# Substitutions in a minibinder against an MmcQ-like protein

The target was an MmcQ-like protein from Bacteroidota.

Target sequence: MDIESLREYCLSFPQTSECFPFDETTLVFKVAGKMFLYTDISNSTETWANVKCDPELAIELREKYPTVLPGYHANKKYWNTIQYSRVKDSLFKEWIRHSYLEVIKKLPRIQQEKILHQFEEMDNKK

Starting binder sequence: NPDEPLTEEELEQVQARMETSDDDEAYLLMMLARRRQRRAGISRSSVRRLRRQLPDLFERRAAAQ

A model of the two together, with the target as the first chain:
Amino acid sequence: MDIESLREYCLSFPQTSECFPFDETTLVFKVAGKMFLYTDISNSTETWANVKCDPELAIELREKYPTVLPGYHANKKYWNTIQYSRVKDSLFKEWIRHSYLEVIKKLPRIQQEKILHQFEEMDNKK
Amino acid sequence: NPDEPLTEEELEQVQARMETSDDDEAYLLMMLARRRQRRAGISRSSVRRLRRQLPDLFERRAAAQ
Repeated sequence: MDIESLREYCLSFPQTSECFPFDETTLVFKVAGKMFLYTDISNSTETWANVKCDPELAIELREKYPTVLPGYHANKKYWNTIQYSRVKDSLFKEWIRHSYLEVIKKLPRIQQEKILHQFEEMDNKK
Repeated sequence: NPDEPLTEEELEQVQARMETSDDDEAYLLMMLARRRQRRAGISRSSVRRLRRQLPDLFERRAAAQ
């Protein structure tokens, strides 16, 4: 998966946005204003993205996959760093999706329900 | 310029953005600002501190060169 495909996938989810909150190299994806993925676009050969994860699952993934590391510039309890050019696209998409849902869990219930409804419709549409 | 340190004014702008950001983004902004200042300083102690905090990621970046 490359940076353009990553960007397209992240923005395909309901209520997502992208920004550069610091400089032109750190790209952040947000759902309802909260980060669920960020990456450094300055190096096309070393492709890293940080994703949020259930704390228990985060430890399990780091043990199982050499491409999963403790989150860089992040709270290592909740964030993993993924070498996503070295991961199957379907598996990395699963981890992006997990991150998006983990962030949504902390939103106000009404907003959470709206986003989840939109997200489920997107998954089932033809 | 990514190699130059943040000015006092730029640091104040980062602090202001941190105050209006969620905890995860505020932490990211803080770490990026620290990295910018360390790179500009170009000191062995600054590089060692960064490597100690994130050894695997930093080592992998160096190996890819």

Every structure and binding effect described here was predicted by computer rather than measured.

## 1. D24V

Binder D24, on helix 2, formed a salt bridge with target K52 and both hydrogen-bonded to and rested against target W79. As for D24V, the binder ended up with far worse predicted binding than the starting design, which remained the incumbent. The variant could not be placed reliably on the target. Valine has neither charge nor a side-chain hydrogen-bond acceptor, so the loss of those polar links was the likely cause.

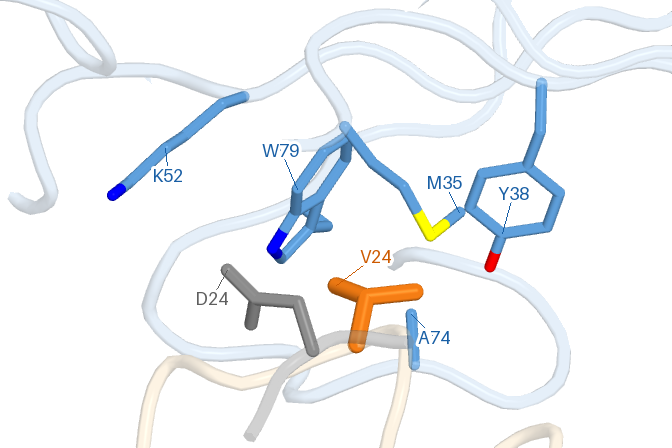
D24V, with the old side chain in gray, the new one in orange, and target residues including K52 and W79 in blue. In every panel, a dashed line is a polar contact in that particular model; a bond that most other predictions lack is treated as absent in the text.

## 2. M31T

Binder M31, further along helix 2, lay against target H73. The predicted binding verdict on M31T was steady, and the incumbent was kept. The binder shifted its position, but threonine still met H73, suggesting that this contact did not require methionine's long side chain.

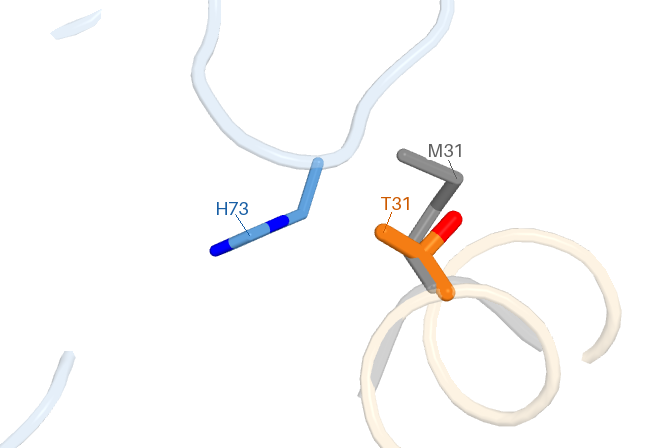
M31T beside target H73.

## 3. L57K

Binder L57, on helix 3, had no consistent contact with the target. The binder with L57K was predicted to outbind the incumbent and took its place. The binding pose moved, so that K57 grazed target N75 and binder F58 settled against the same residue. The gain may have come more from this repositioning than from the lysine's own faint contact.

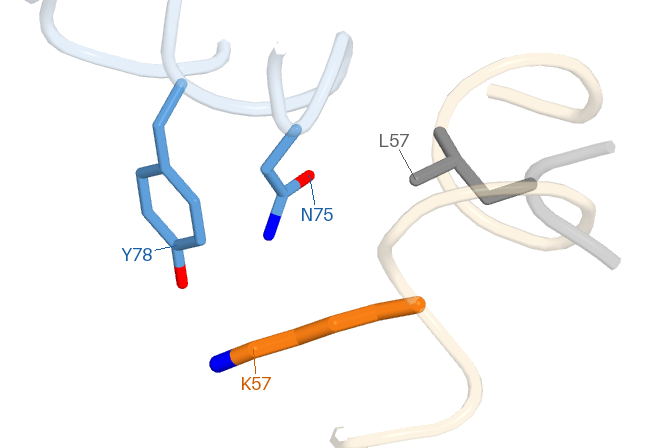
L57K near target N75 and Y78, with the old binder superposed on the new pose.

## 4. P5A+E25L

Binder P5, in the N-terminal loop, had no regular target partner, whereas E25 on helix 2 made a salt bridge with target K30 and leaned on target M35. As for P5A+E25L, modelled binding ended up far worse than the incumbent's. No dependable complex emerged. Losing the charge pair with K30 plausibly hurt in this background, though the design did not separate the two substitutions.

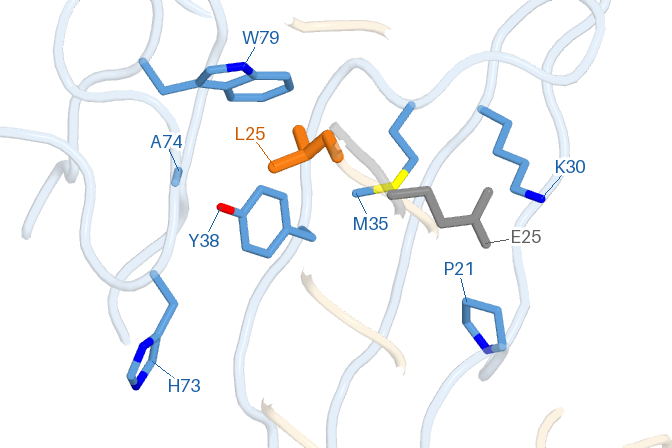
E25L with target P21, K30 and M35.

## 5. D24I+L29M+L32Q+Q65D

On binder helix 2, D24 engaged target K52 and W79, L29 covered target P21 and F22, and L32 met target F22 and T26. Q65, at the binder's C terminus, made no lasting contact. The computed binding verdict on D24I+L29M+L32Q+Q65D was a large decline from the incumbent. The binder's position was uncertain. Removing D24 may have sufficed, as in design 1, and a polar glutamine next to the F22 ring could have added to the cost.

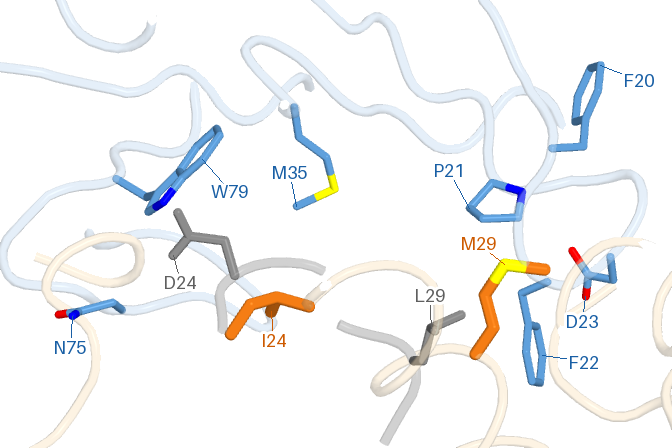
D24I+L29M near target P21, F22 and W79, with the variant superposed on the earlier pose.

## 6. D24M+Y27E+M31L+K57N

Binder D24 paired with target K52 and W79, Y27 on helix 2 lay over target H73 and A74, M31 also met H73, and K57 brushed target N75. The binder with D24M+Y27E+M31L+K57N was predicted to underperform the incumbent by a wide margin. It had no trustworthy pose. A nonpolar residue at 24 was again a suspect, as was exchanging the aromatic ring at 27 for a charge.

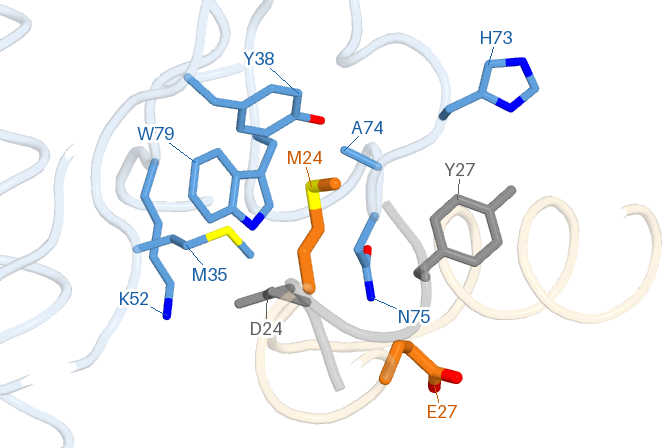
D24M+Y27E with target K52, H73, A74 and W79.

## 7. R17Y

Binder R17, on helix 1, donated a hydrogen bond to the backbone of target P21. As for R17Y, the binder ended up far behind the incumbent in predicted binding. No reliable arrangement was found. Arginine is long and flexible, and a rigid tyrosine ring probably could not fit beside P21 in the same way.

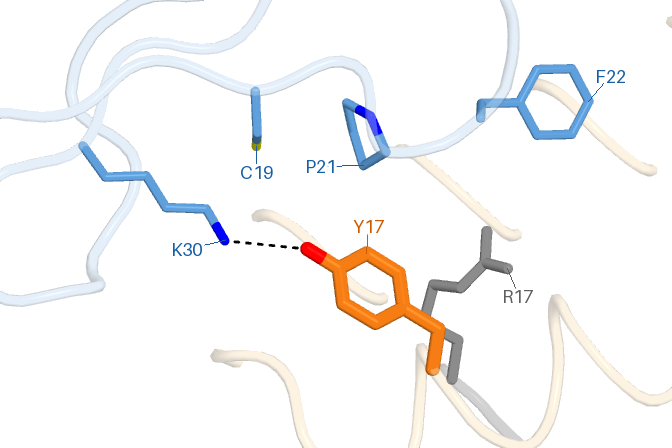
R17Y beside target C19, P21, F22 and K30.

## 8. E25L+Y27M+K57N+A62Q

Binder E25 contacted target K30 and M35, and Y27 contacted target H73 and A74. On helix 3, K57 and A62 only skimmed target N75 and K76, respectively. The verdict on E25L+Y27M+K57N+A62Q was much weaker predicted binding than the incumbent's. The complex was too uncertain to interpret. This design shared E25L with design 4, but losing the tyrosine ring may also have mattered.

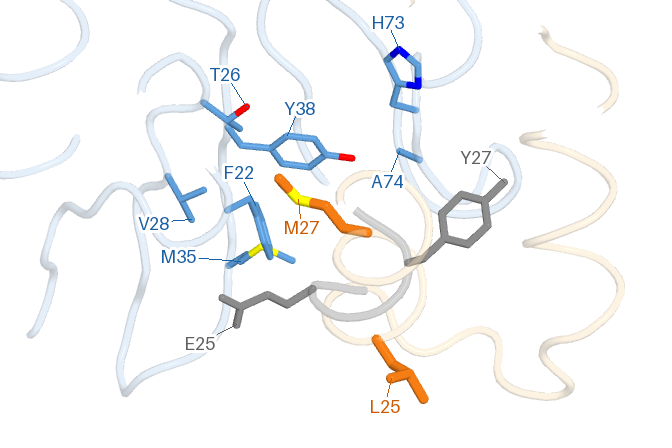
E25L+Y27M with target residues including M35, H73 and A74.

## 9. Y27R+M31E+K57L+A62R

Binder Y27 and M31 both rested on target H73, with Y27 also reaching target A74, while K57 and A62 lightly touched target N75 and K76. The binder with Y27R+M31E+K57L+A62R fell far short of the incumbent in computed binding. Its placement was unresolved. Putting two charged side chains over the H73 loop may have spoiled the packing there, although no single substitution could be blamed.

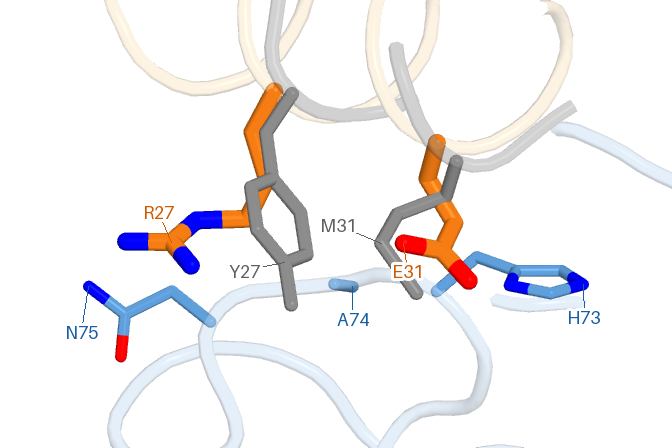
Y27R+M31E beside target H73, A74 and N75.

## 10. E25Q+A62K

Binder E25 paired with target K30 and lay against target M35, and A62 grazed target K76. As for E25Q+A62K, expected binding ended up far below the incumbent's. No convincing pose resulted. Glutamine keeps roughly the shape of glutamate but cannot form a salt bridge, and a lysine near K76 might have been repelled. Either effect could have contributed.

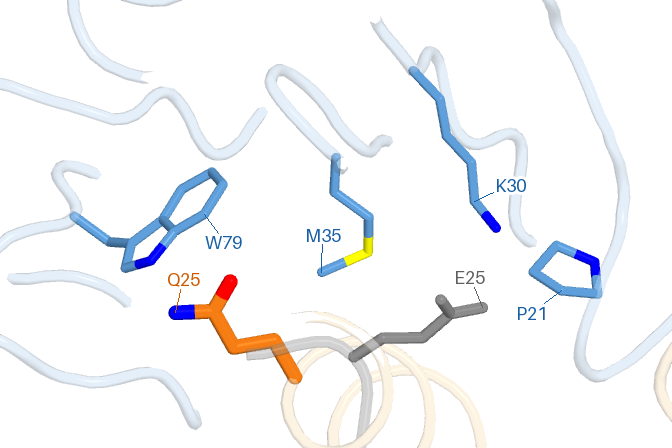
E25Q with target P21, K30, M35 and W79.

## 11. E25L

Binder E25, the partner of target K30 and M35, was here changed alone. The predicted binding verdict on E25L was a steep drop from the incumbent. The binder could not be positioned with confidence. This substitution was thus enough to account for designs 4 and 8. In this background, leucine apparently did not repay the loss of the salt bridge.

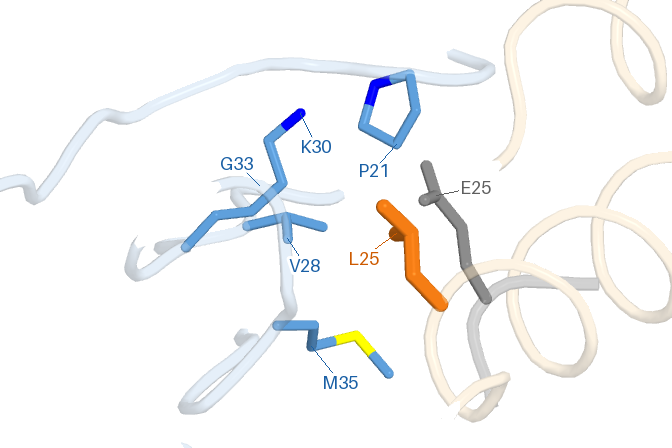
E25L among target P21, V28, K30, G33 and M35.

## 12. R17Q+E25Q+R35E+A62R

Binder R17 hydrogen-bonded to target P21, and E25 engaged target K30 and M35. R35, on helix 2, made glancing contact with target D40, Y72 and H73, as A62 did with target K76. The binder with R17Q+E25Q+R35E+A62R was predicted to underperform the incumbent severely. Its pose remained unclear. E25Q recurred from design 10 and R17 had already appeared sensitive, but the four effects could not be disentangled.

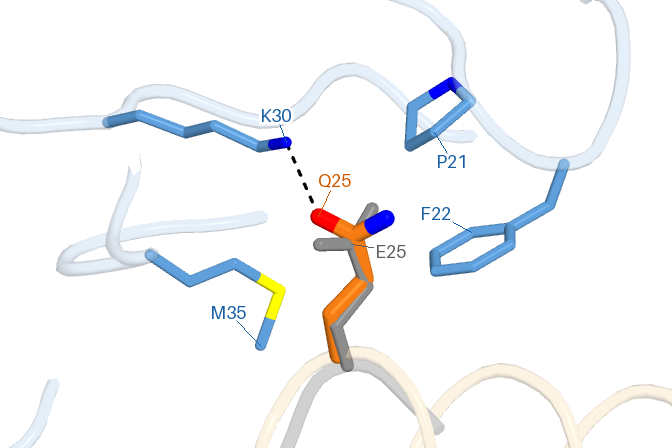
E25Q near target P21, F22, K30 and M35.

## 13. P5A+E25L+R34V+P55R

Binder E25 contacted target K30 and M35, while P5 in the loop, R34 on helix 2 and P55 on helix 3 had no persistent target partners. As for P5A+E25L+R34V+P55R, the binder ended up with far better predicted binding and became the incumbent.

L25 nestled against target P21 and M35, both nonpolar and suited to leucine. Binder D22, in the loop before helix 2, now lay against target K34 and hydrogen-bonded to the M35 backbone, and binder R35 settled onto target H73. Binder A33 and F58 lost their contacts with target F22 and N75, respectively.

Only R34V+P55R distinguished this design from design 4, so one or both made the difference. Neither new residue held a target contact, leaving the rescue without a direct explanation. An effect on the binder's own fold was plausible, since proline constrains a helix.

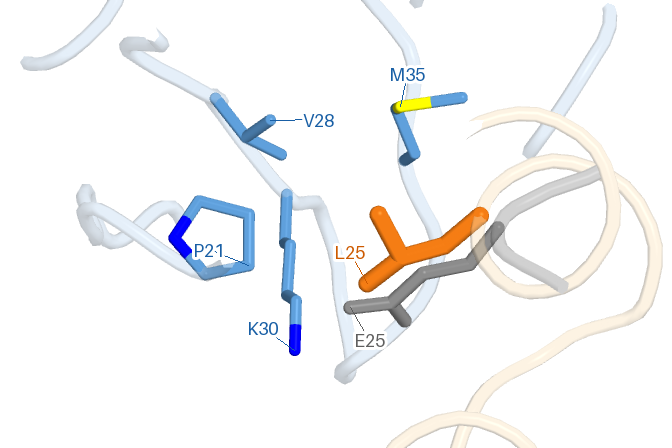
E25L beside target P21, V28, K30 and M35.

## 14. L25Q+M31E+R35D+E59A

Binder L25 sat on target P21 and M35. M31 and R35 met target H73, R35 also hydrogen-bonded to target Y72, and E59 on helix 3 had no stable target contact. The modelled binding verdict on L25Q+M31E+R35D+E59A was much worse than for the incumbent. Q25 kept P21 and hydrogen-bonded to target K30 but left M35, while E31 and D35 still reached H73. Binder D22 lost its bond to the M35 backbone, and binder R36 came off target F22. The new hydrogen bond seemingly could not offset these losses.

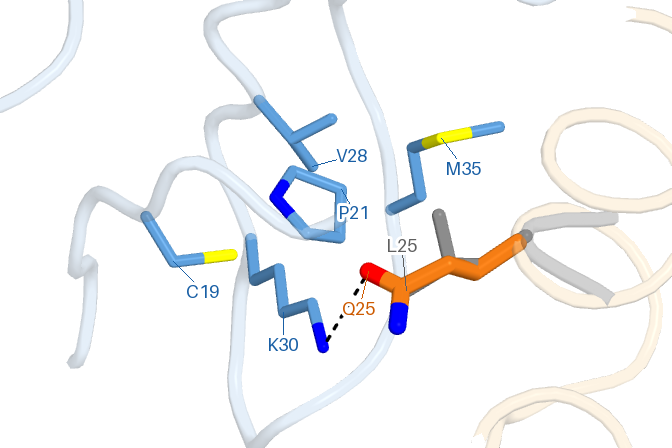
L25Q with target P21, V28, K30 and M35.

## 15. D22E+Y27R+L29E+R36K

Binder D22 contacted target K34 and M35, Y27 target H73 and A74, and L29 target P21 and F22. R36, on helix 2, lay along F22 and formed a salt bridge with target D23. The binder with D22E+Y27R+L29E+R36K trailed the incumbent by far in predicted binding. No credible complex was obtained. The new charges at packing positions 27 and 29 were likely causes, though the two conservative substitutions could also have upset the geometry.

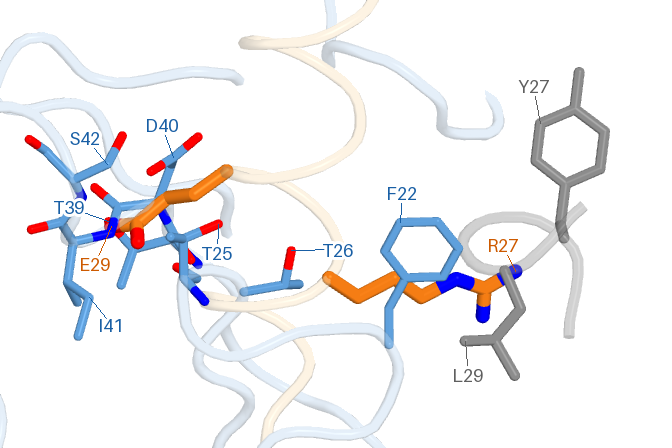
Y27R+L29E near target F22, T26 and D40, with the variant superposed on the earlier pose.

## 16. L25F+L29V+L32K+R36E

Binder L25 touched target P21 and M35. L29, L32 and R36 surrounded target F22 and also reached target P21, T26 and D23, respectively. As for L25F+L29V+L32K+R36E, computed binding ended up far weaker than the incumbent's. The pose could not be established. Reshaping the leucine surface and adding a charge probably disturbed its fit, and E36 may have been repelled by D23.

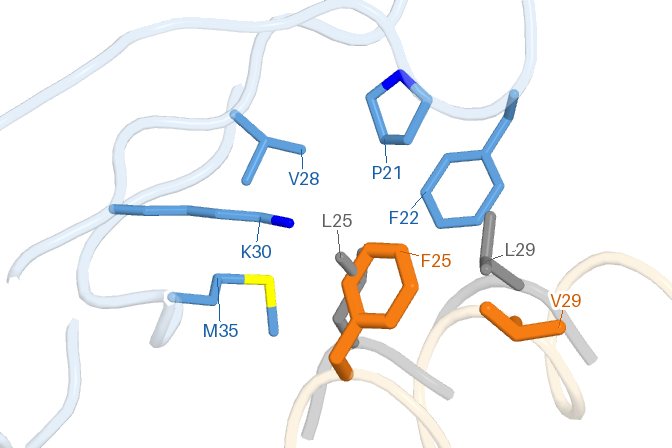
L25F+L29V beside target P21, F22 and M35.

## 17. L25E+L29A

Binder L25 and L29 shared target P21, with L25 also on target M35 and L29 on target F22. The predicted binding verdict on L25E+L29A was a large loss against the incumbent. E25 regained the salt bridge with target K30 and met F22 and M35, and A29 kept F22, but neither held P21. Binder L6 and V14 left F22, while binder R17 moved onto it and came close to the like charge of K30. Binder D22 traded packing against target K34 for a salt bridge with it. The added charge pairs apparently did not make up for thinner nonpolar packing and possible repulsion.

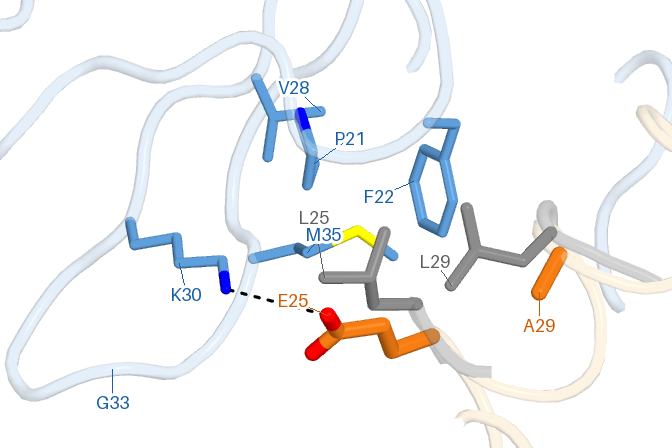
L25E+L29A with target P21, F22, K30 and M35.

## 18. R35E+K57L

Binder R35 hydrogen-bonded to target Y72 and leaned on target H73, while K57 no longer had a consistent target contact. The binder with R35E+K57L was predicted to outbind the incumbent and replaced it. E35 stayed against H73 without the Y72 bond, L57 made no regular contact, and binder L32 lost target T26. These contacts did not explain the gain, and neither substitution could be credited alone.

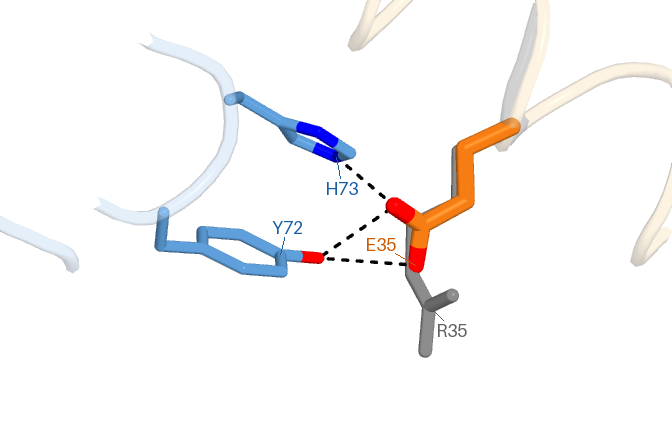
R35E beside target Y72 and H73.

## What the predictions favored

Design 18 was the best overall, with far better predicted binding than the start and a confidently modelled interface. It carried P5A+E25L+R34V+R35E+P55R, position 57 having returned to leucine.

Final binder sequence: NPDEALTEEELEQVQARMETSDDDLAYLLMMLAVERQRRAGISRSSVRRLRRQLRDLFERRAAAQ

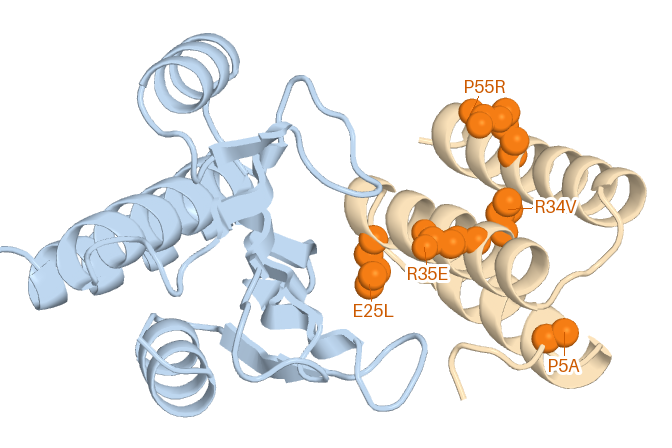
The final complex, with the target in pale blue, the binder in pale orange, and side chains that differ from the start as orange spheres.

Binder helix 2 carried most of the interface. The predictions favored aspartate at 24 for target K52 and W79, and leucines at 25, 28, 29 and 32 across target P21, F22, M35 and Y38. Leucine at 25 was favored only alongside R34V+P55R; without them, glutamate paired with target K30 did far better.

Around this core, the best design kept binder L6, V14 and R17 against target P21 and F22, binder D22 at the backbone of target M35, and binder R36 paired with target D23. Target H73 was covered by the binder's aromatic Y27 and by two more permissive positions, 31, where threonine was tolerated, and 35, where glutamate was.

The predictions argued most directly against a nonpolar residue at binder position 24 and tyrosine at 17. Less certainly, because the substitutions came in groups, they also argued against replacing the ring at 27, placing an acid at 31 or 36, shrinking L29, or putting polar or charged side chains at 29 and 32.